# Mutating a nanobody against a MIP18 family-like protein

The target was a MIP18 family-like domain-containing protein from the TACK group.

Target sequence: MKNVEERVLAALKKVLDPELGVNVVDLGLLRGIEISEGPIIKIKMTLTTPGCPMGFFILGMAKKKVEEEVKEAKEVSVKLVLDPPWTPLDLTEEGRRILKERLNYDPVELYLKRYGPKKEG

Starting nanobody, numbered sequentially along the chain: EVQLVESGGGLVQPGRSLTLSCAASGFTISTYAVGWYRQAPGKQRELVAAIREEDTIYADSVKGRFTISRDNAKNSIYLQMNSLRPEDTALYYCAASKSALGLEGYWGQGTQVTVSS

Backbone model:
Amino acid sequence: MKNVEERVLAALKKVLDPELGVNVVDLGLLRGIEISEGPIIKIKMTLTTPGCPMGFFILGMAKKKVEEEVKEAKEVSVKLVLDPPWTPLDLTEEGRRILKERLNYDPVELYLKRYGPKKEG
Amino acid sequence: EVQLVESGGGLVQPGRSLTLSCAASGFTISTYAVGWYRQAPGKQRELVAAIREEDTIYADSVKGRFTISRDNAKNSIYLQMNSLRPEDTALYYCAASKSALGLEGYWGQGTQVTVSS
């Protein structure tokens, strides 16, 4: 049998934000995967902003996709973890590339310009 | 102008019911994920309930007592709050978004719910 964690990760990469077309792993929402006997699958995920209702539905889509792709799982859960807060630095290189294309600006560059080190004037 | 306007808050006794309404203008609510949030003094804002298409989610603390619904013809969402408790006391906000990275989307100004003897 293929590694369960690998299959969970592959399933998560199929879960897209419907507006942006970027998956939840590349958005930097994944904080951890814990597999225990059963298998019991516990996935820790975050949100880009807690005040965003769409984010909660994306977590639900993640749970559903893993359940569909790892049918032997006895239980799948997604736990919301908000500390530390998400920042654009959590994006993967691929997530950053896709967002740059769709947004017409680089969210990492903008974040660093506003909150990053400042040495020149 | 884009707005979300909450109404229906007030002072009620424990065990009673209230219905909150959130009317949207300047955009079509049916294409959004929409939710109710609440914030009590000294606490973080928390999700109460959200609706997207046919799907709903609820905070554990309100499951079985609160019901979210949407009326697309009136461009509005509702929160039916039954069996109210003092710990439900908070400023209740309506919010809407289309993406996980959307700006906070749109927020209402809030309607106060106070549950007290």
């Amino acid at each position: 049998m293929k590694n369960v964690e690998e299959r969970v990760l592959a399933a998560l990469k199929k879960v897209l934000d419907p507006e942006l077309g970027v998956n939840v792993v590349d958005l930097g929402l994944l904080r951890g995967i814990e597999i225990s006997e059963g298998p019991i699958i516990k996935i820790k995920m975050t949100l880009t902003t807690p005040g965003c209702p769409m984010g909660f539905f994306i977590l639900g889509m993640a749970k559903k996709k893993v359940e569909e792709e790892v049918k032997e799982a006895k239980e799948v859960s997604v736990k919301l973890v908000l500390d530390p807060p998400w920042t654009p630095l959590d994006l993967t290189e691929e997530g950053r590339r896709i967002l740059k294309e769709r947004l017409n600006y680089d969210p990492v560059e903008l974040y660093l310009k506003r909150y990053g080190p400042k040495k020149e004037g | 102008e884009v707005q979300l306007v909450e109404s229906g808050g007030g002072l009620v006794q424990p065990g009673r019911s209230l219905t909150l309404s959130c009317a949207a203008s300047g955009f079509t609510i049916s294409t959004y994920a929409v939710g109710w949030y609440r914030q009590a003094p000294g606490k973080q804002r928390e999700l109460v309930a959200a609706i997207r298409e046919e799907d709903t989610i609820y905070a554990d603390s309100v499951k079985g007592r609160f019901t979210i619904s949407r009326d697309n013809a009136k461009n509005s969402i509702y929160l039916q709050m039954n069996s109210l408790r003092p710990e439900d006391t908070a400023l209740y906000y309506c919010a809407a978004s289309k993406s996980a990275l959307g700006l906070e989307g749109y927020w209402g100004q809030g309607t106060q719910v106070t549950v007290s003897s």

All structures and changes in binding described here were predicted, not measured.

Trial 1. Mutating the binder's alanine 33 to leucine, serine 99 to leucine and leucine 101 to tyrosine was predicted to diminish binding greatly. Ala33, in CDR1, had rested against the target's Pro53, Met54 and Phe57, while Ser99 and Leu101, in CDR3, both met target Leu20. All three side chains grew, so crowding was plausible, but no reliable pose emerged to show it.

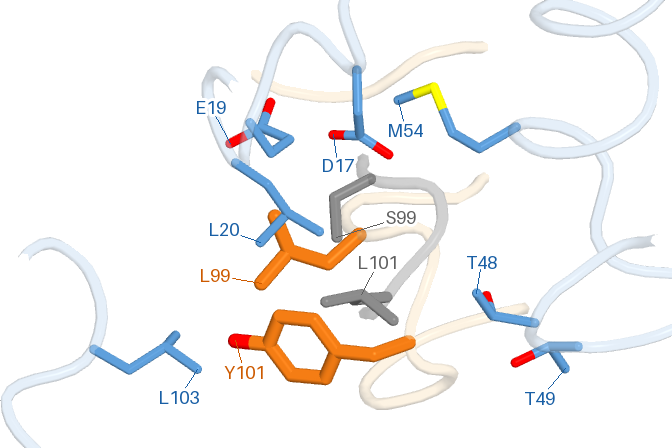
Leucine 101 to tyrosine and serine 99 to leucine near target Glu19 and Leu20, with old side chains gray, new ones orange and target residues blue. Only one of the repeated predictions is pictured each time, with dashes for its possible hydrogen bonds; a bond that most other predictions lack is treated as absent in the text.

Trial 2. With alanine 33 to valine, arginine 52 to tryptophan and serine 97 to tryptophan, the nanobody was predicted to bind worse than the start, still the running best. Its placement was uncertain, but tryptophan lacked the small hydroxyl group suited to Ser97's hydrogen bond with the backbone of target Met54.

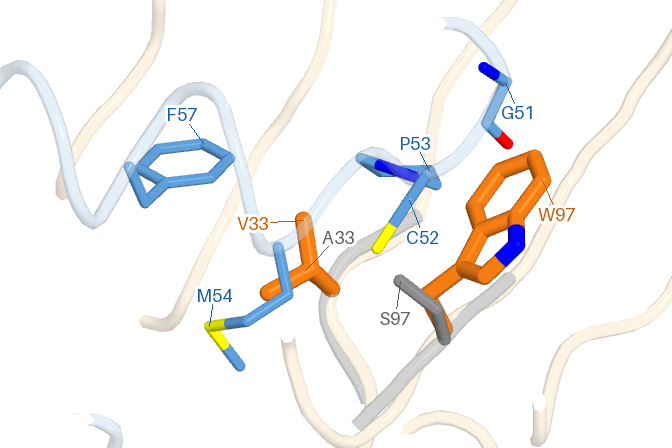
Alanine 33 to valine and serine 97 to tryptophan, overlaid on the earlier pose near target Pro53 and Met54.

Trial 3. Arginine 52 to tyrosine and serine 99 to asparagine were together predicted to boost binding, giving a new running best. Tyr52, in CDR2, kept arginine's contacts with target Met54 and Phe57, nonpolar partners that probably suited a ring better than a charge. Asn99 still lay against target Glu19 and Leu20 and added a hydrogen bond to Glu19. Either mutation, or both, could have supplied the gain.

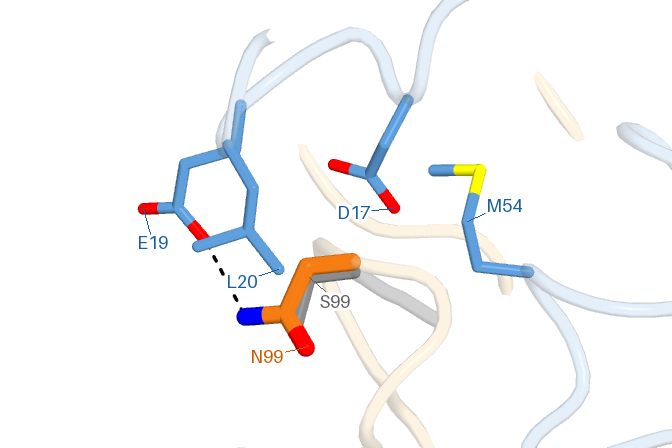
Serine 99 to asparagine beside target Glu19 and Leu20.

Trial 4. Serine 97 to glycine, leucine 101 to asparagine and leucine 103 to serine were predicted to destabilize the complex severely. Gly97 lost the hydrogen bond to target Met54. Asn101 retained target Leu20 but let go of Thr48, Trp86 and Leu99, and Ser103 gave up the contact with the target's own Leu103. Contacts also shifted elsewhere, but stripping hydrophobic surface from CDR3 probably accounted for part of the loss.

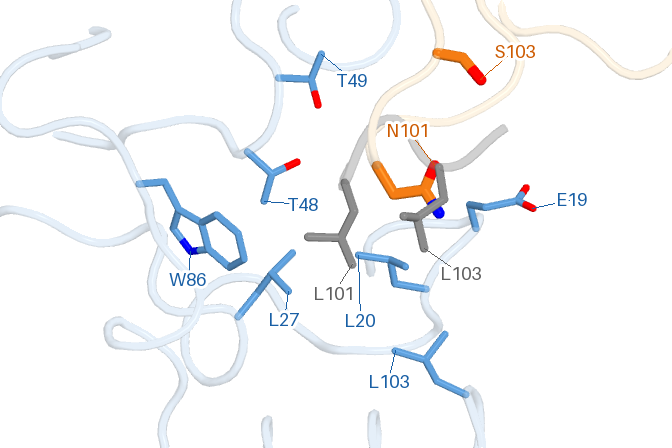
Leucine 101 to asparagine and leucine 103 to serine near target Leu20, Trp86 and Leu103.

Trial 5. Valine 34 to threonine with aspartate 55 to arginine was predicted to leave binding about the same, and neither was kept. Both residues at position 34 only grazed target Pro53, and Arg55 leaned on target Phe57 as aspartate had, despite the reversed charge.

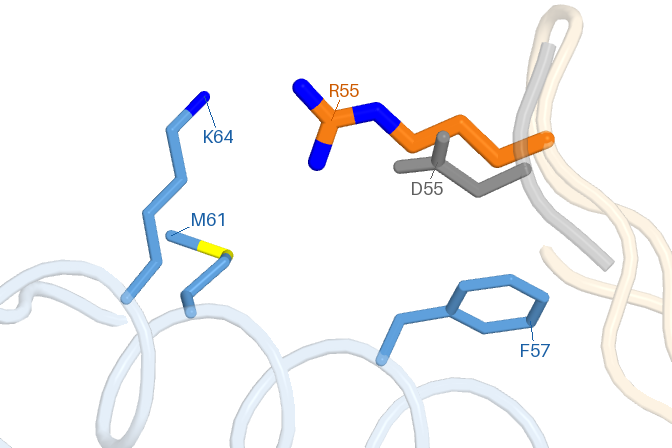
Aspartate 55 to arginine near target Phe57, Met61 and Lys64.

Trial 6. A variant carrying alanine 33 to phenylalanine, tyrosine 52 to glycine and aspartate 55 to lysine was predicted to bind worse. Phe33 and Lys55 kept their predecessors' partners, whereas Gly52 lost target Met54 and scarcely reached Phe57. The new ring at position 33 apparently did not make up for the one removed at 52.

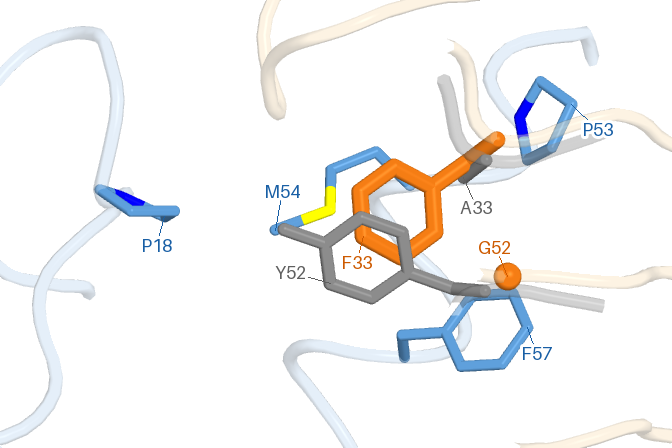
Alanine 33 to phenylalanine and tyrosine 52 to glycine near target Pro53, Met54 and Phe57.

Trial 7. Changing alanine 50 to tyrosine and serine 97 to aspartate was predicted to diminish binding sharply. Ala50 had sat against target Phe57, perhaps with little room for a ring, and aspartate may have buried a charge where Ser97 bonded to the target's backbone. Without a dependable pose, both explanations remained conjecture.

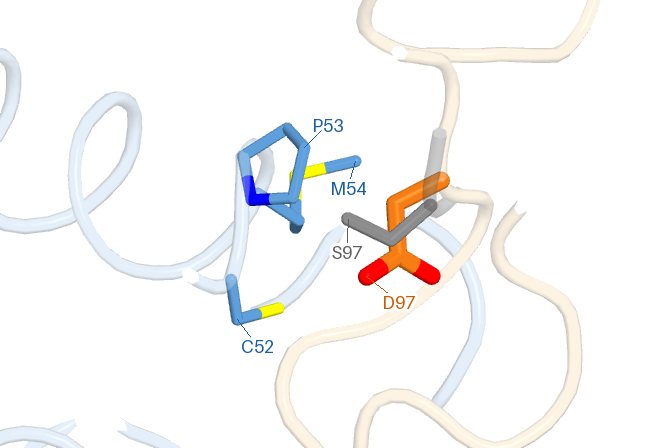
Serine 97 to aspartate beside target Cys52, Pro53 and Met54.

Trial 8. Tyrosine 52 to leucine, paired with asparagine 99 to serine, was predicted to destabilize the complex greatly. The new contacts could not be assigned. The pair removed both the ring lying against target Met54 and Phe57 and the amide near Glu19, and a hydrophobic residue at 52 was evidently not enough to compensate.

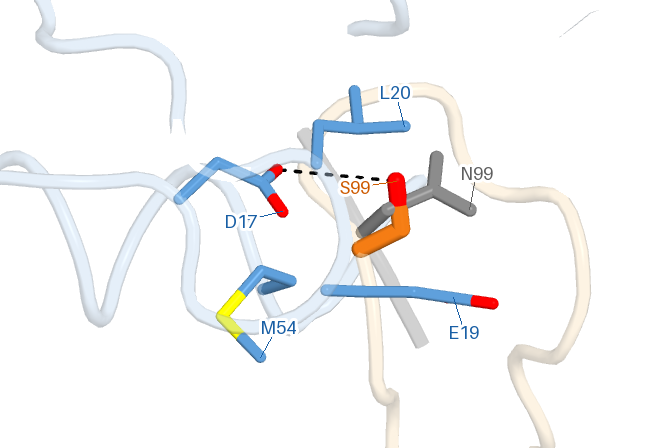
Asparagine 99 to serine near target Asp17, Glu19 and Leu20.

Trial 9. After isoleucine 57 to phenylalanine and alanine 100 to asparagine, the nanobody was predicted to bind far worse. Its Ile57 had touched both target Phe56 and Phe57, but the new ring reached only Phe56. Asn100 preserved the backbone hydrogen bonds to target Asp17 and Thr48 and added packing against Asp17, Leu27 and Ile58, while binder Lys98 lost its salt bridge to target Glu19. The extra contacts may have been costly, since they put a polar amide beside nonpolar side chains.

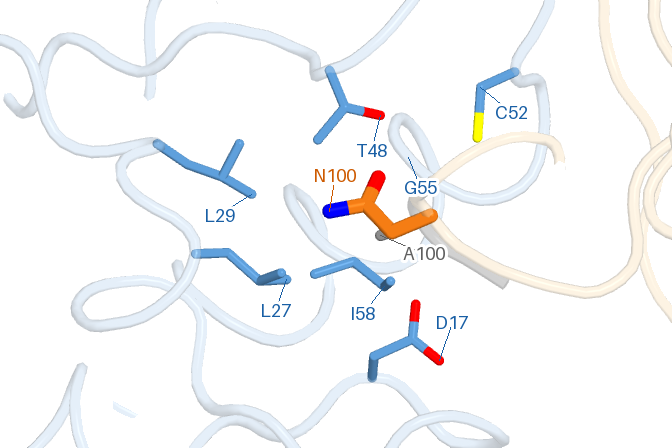
Alanine 100 to asparagine among target Asp17, Leu27, Thr48 and Ile58.

Trial 10. Glycine 35 to aspartate and tyrosine 52 to glutamate were predicted to diminish binding steeply. Gly35 had just brushed target Pro53, and Tyr52 had covered Met54 and Phe57. No trustworthy pose was obtained, but carboxylates would be expected to shed water reluctantly against such a nonpolar patch.

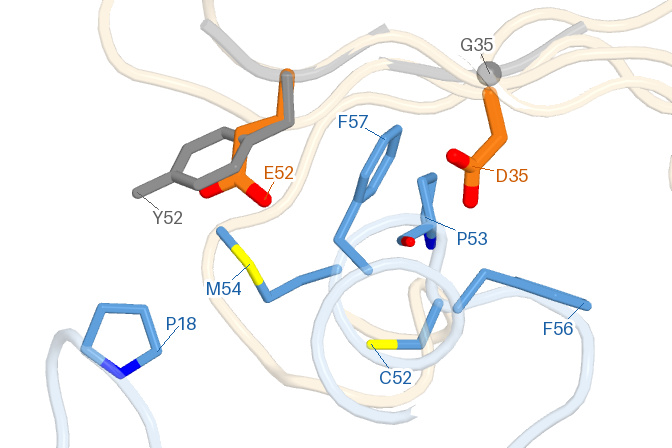
Tyrosine 52 to glutamate and glycine 35 to aspartate, overlaid on the earlier pose near target Pro53, Met54 and Phe57.

Trial 11. The combination of alanine 33 to threonine and lysine 98 to arginine was predicted to destabilize the complex badly. A branched threonine may have fitted poorly where Ala33 met target Pro53, Met54 and Phe57, or arginine may have disturbed the pairing with target Glu19. The modelled complex was too uncertain to explain so large an effect from such modest mutations.

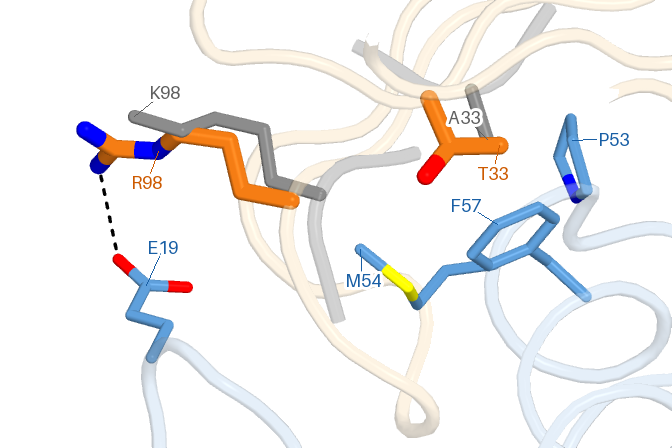
Alanine 33 to threonine and lysine 98 to arginine with target Glu19, Pro53, Met54 and Phe57.

Trial 12. With glycine 35 to isoleucine and threonine 56 to aspartate, the design was predicted to bind much worse. Ile35 gained packing against target Pro53 and Phe56, and Asp56 lost threonine's faint contact with Phe57. New hydrogen bonds appeared elsewhere, but binder Tyr37 came off target Pro53, binder Leu101 left target Trp86, and the Lys98 salt bridge broke. Added bulk at position 35 may have shifted the wider fit.

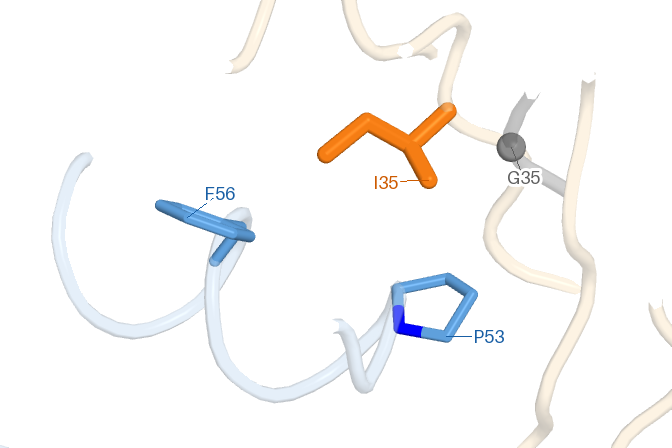
Glycine 35 to isoleucine beside target Pro53 and Phe56.

Trial 13. Isoleucine 51 to tryptophan, lysine 98 to tyrosine and leucine 101 to methionine were predicted to diminish binding greatly. Ile51 had hardly met the target, whereas Lys98 had paired with its Glu19 and Leu101 had nestled among its Leu20, Thr48, Trp86 and Leu99. The variant could not be placed reliably, leaving the cause unresolved.

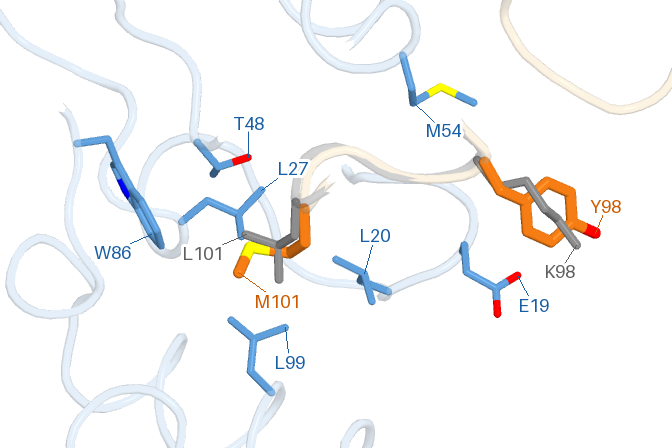
Leucine 101 to methionine and lysine 98 to tyrosine near target Glu19, Leu20 and Trp86.

Trial 14. Aspartate 55 to arginine with glutamate 104 to glycine was predicted to stabilize the complex, and both joined the running best. Position 55 stayed against target Phe57, position 104 had no consistent target contact before or after, and binder Lys98 lost its salt bridge, so the contacts did not explain the gain. Since Arg55 had been part of a neutral pair in trial 5, Gly104 may have contributed through loop flexibility or overall charge, though it was not tested alone.

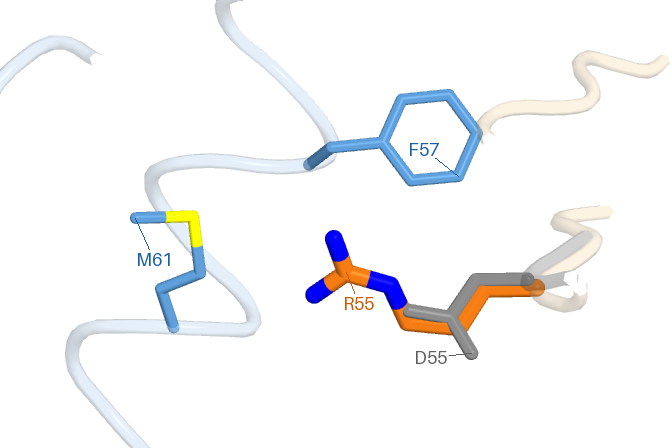
Aspartate 55 to arginine beside target Phe57 and Met61.

Trial 15. Mutating glycine 35 to phenylalanine and asparagine 99 to serine gave a nanobody predicted to bind far worse. No pose was convincing. A ring may have overcrowded the spot where glycine skimmed target Pro53, and the shorter serine probably forfeited the hydrogen bond to target Glu19.

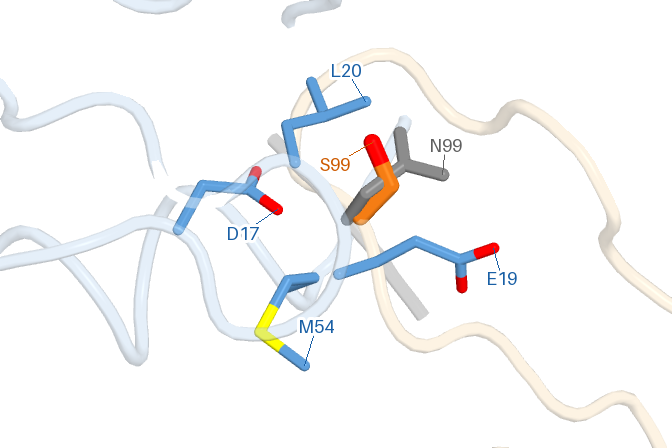
Asparagine 99 to serine with target Glu19, Leu20 and Met54.

Trial 16. Isoleucine 29 to phenylalanine with asparagine 99 to serine was predicted to diminish binding severely. Ser99 still touched target Glu19 and Leu20 but lacked the hydrogen bond, while neither residue at position 29 engaged the target. This was the clearest suggestion that the Asn99 bond mattered, although Phe29 could have disturbed CDR1 from within.

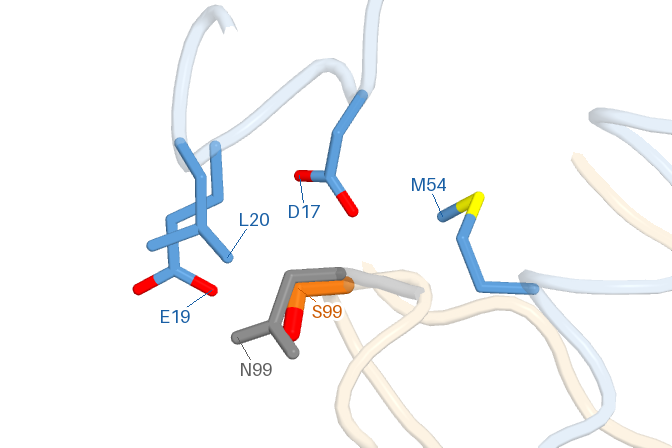
Asparagine 99 to serine beside target Glu19 and Leu20.

Trial 17. Together, alanine 50 to arginine, tyrosine 52 to methionine and alanine 95 to asparagine were predicted to destabilize the complex greatly. Ala50 and Tyr52 had shared target Phe57, and Ala95 had rested on target Pro53. Larger polar groups probably suited neither alanine site, though the new arrangement was too uncertain to confirm this.

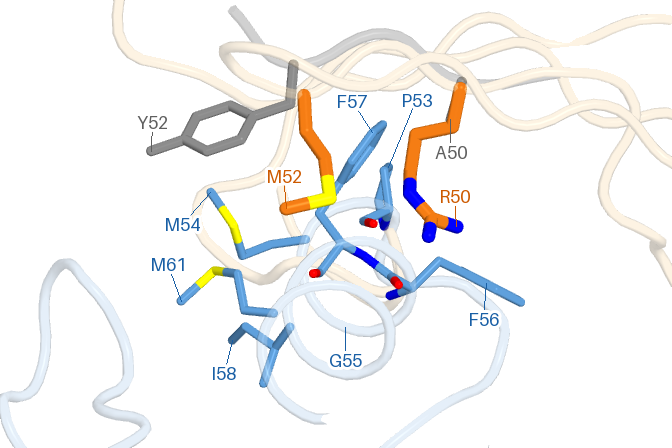
Tyrosine 52 to methionine and alanine 50 to arginine, overlaid on the earlier pose near target Met54, Phe56 and Phe57.

Trial 18. Threonine 31 to aspartate, valine 34 to threonine and glutamate 54 to aspartate were predicted to boost binding, and all were carried forward. Binder positions 31 and 54 had no lasting target contact before or after, and Thr34, like valine, only grazed target Pro53. The contacts offered no explanation; an indirect effect on the shape of CDR1 or CDR2 was possible.

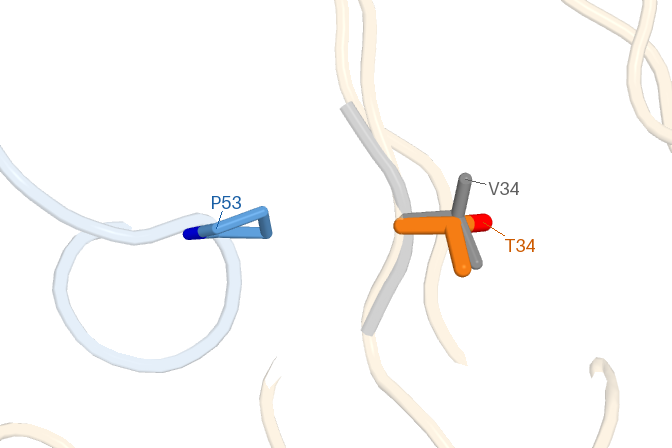
Valine 34 to threonine near target Pro53.

Trial 19. Given alanine 33 to serine, tyrosine 52 to arginine and leucine 101 to glutamine, the nanobody was predicted to bind much worse than the running best. It found no well-defined pose. Each mutation brought more polarity to a largely nonpolar contact, which probably suited neither target Met54 and Phe57, opposite positions 33 and 52, nor target Leu20, Leu27 and Trp86, around position 101.

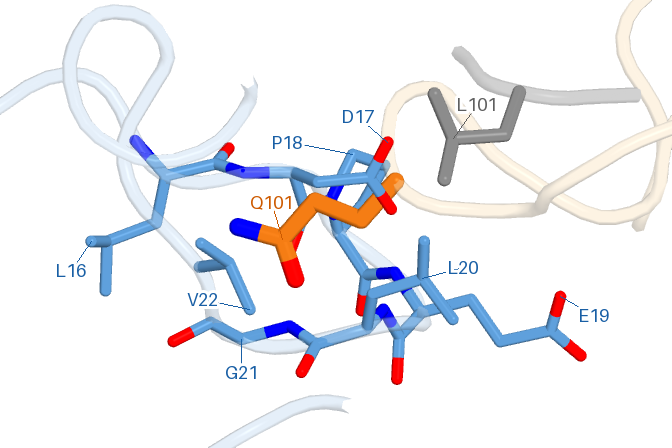
Leucine 101 to glutamine, overlaid on the earlier pose near target Asp17, Glu19 and Leu20.

The overall best design came from trial 18 and was predicted to bind far better than the start, with a confidently modelled interface. It carried Tyr52 and Asn99 from trial 3, Arg55 and Gly104 from trial 14, and Asp31, Thr34 and Asp54 from trial 18.

Final sequence: EVQLVESGGGLVQPGRSLTLSCAASGFTISDYATGWYRQAPGKQRELVAAIYEDRTIYADSVKGRFTISRDNAKNSIYLQMNSLRPEDTALYYCAASKNALGLGGYWGQGTQVTVSS

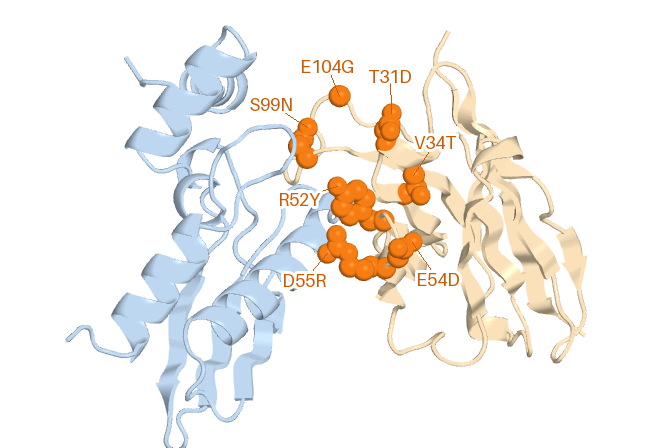
The whole final complex, with the target pale blue, the binder pale orange and side chains that differ from the start as orange spheres.

The predictions favored a close, mostly nonpolar fit around the target's Pro53, Met54, Phe56 and Phe57. On the binder, that meant small residues at Ala33, Gly35, Ala50 and Ala95, surrounded by aromatic Tyr37 and Tyr52 and aliphatic Leu47 and Ile57. In CDR3 they favored hydrophobic Leu101 and Leu103 against target Leu20, with Leu101 also reaching Leu27 and Trp86. Polar groups suited places where they had a partner: Ser97 with the backbone of target Met54, Asn99 with target Glu19, and the Ala100 backbone with target Asp17. The Lys98 salt bridge appeared dispensable.

Because mutations always came in groups, these preferences remained inferences. On that evidence, the predictions argued against enlarging the small residues, putting charges at binder positions 35, 50, 52 or 97, removing the Tyr52 ring, shortening Asn99, or making the CDR3 leucines polar.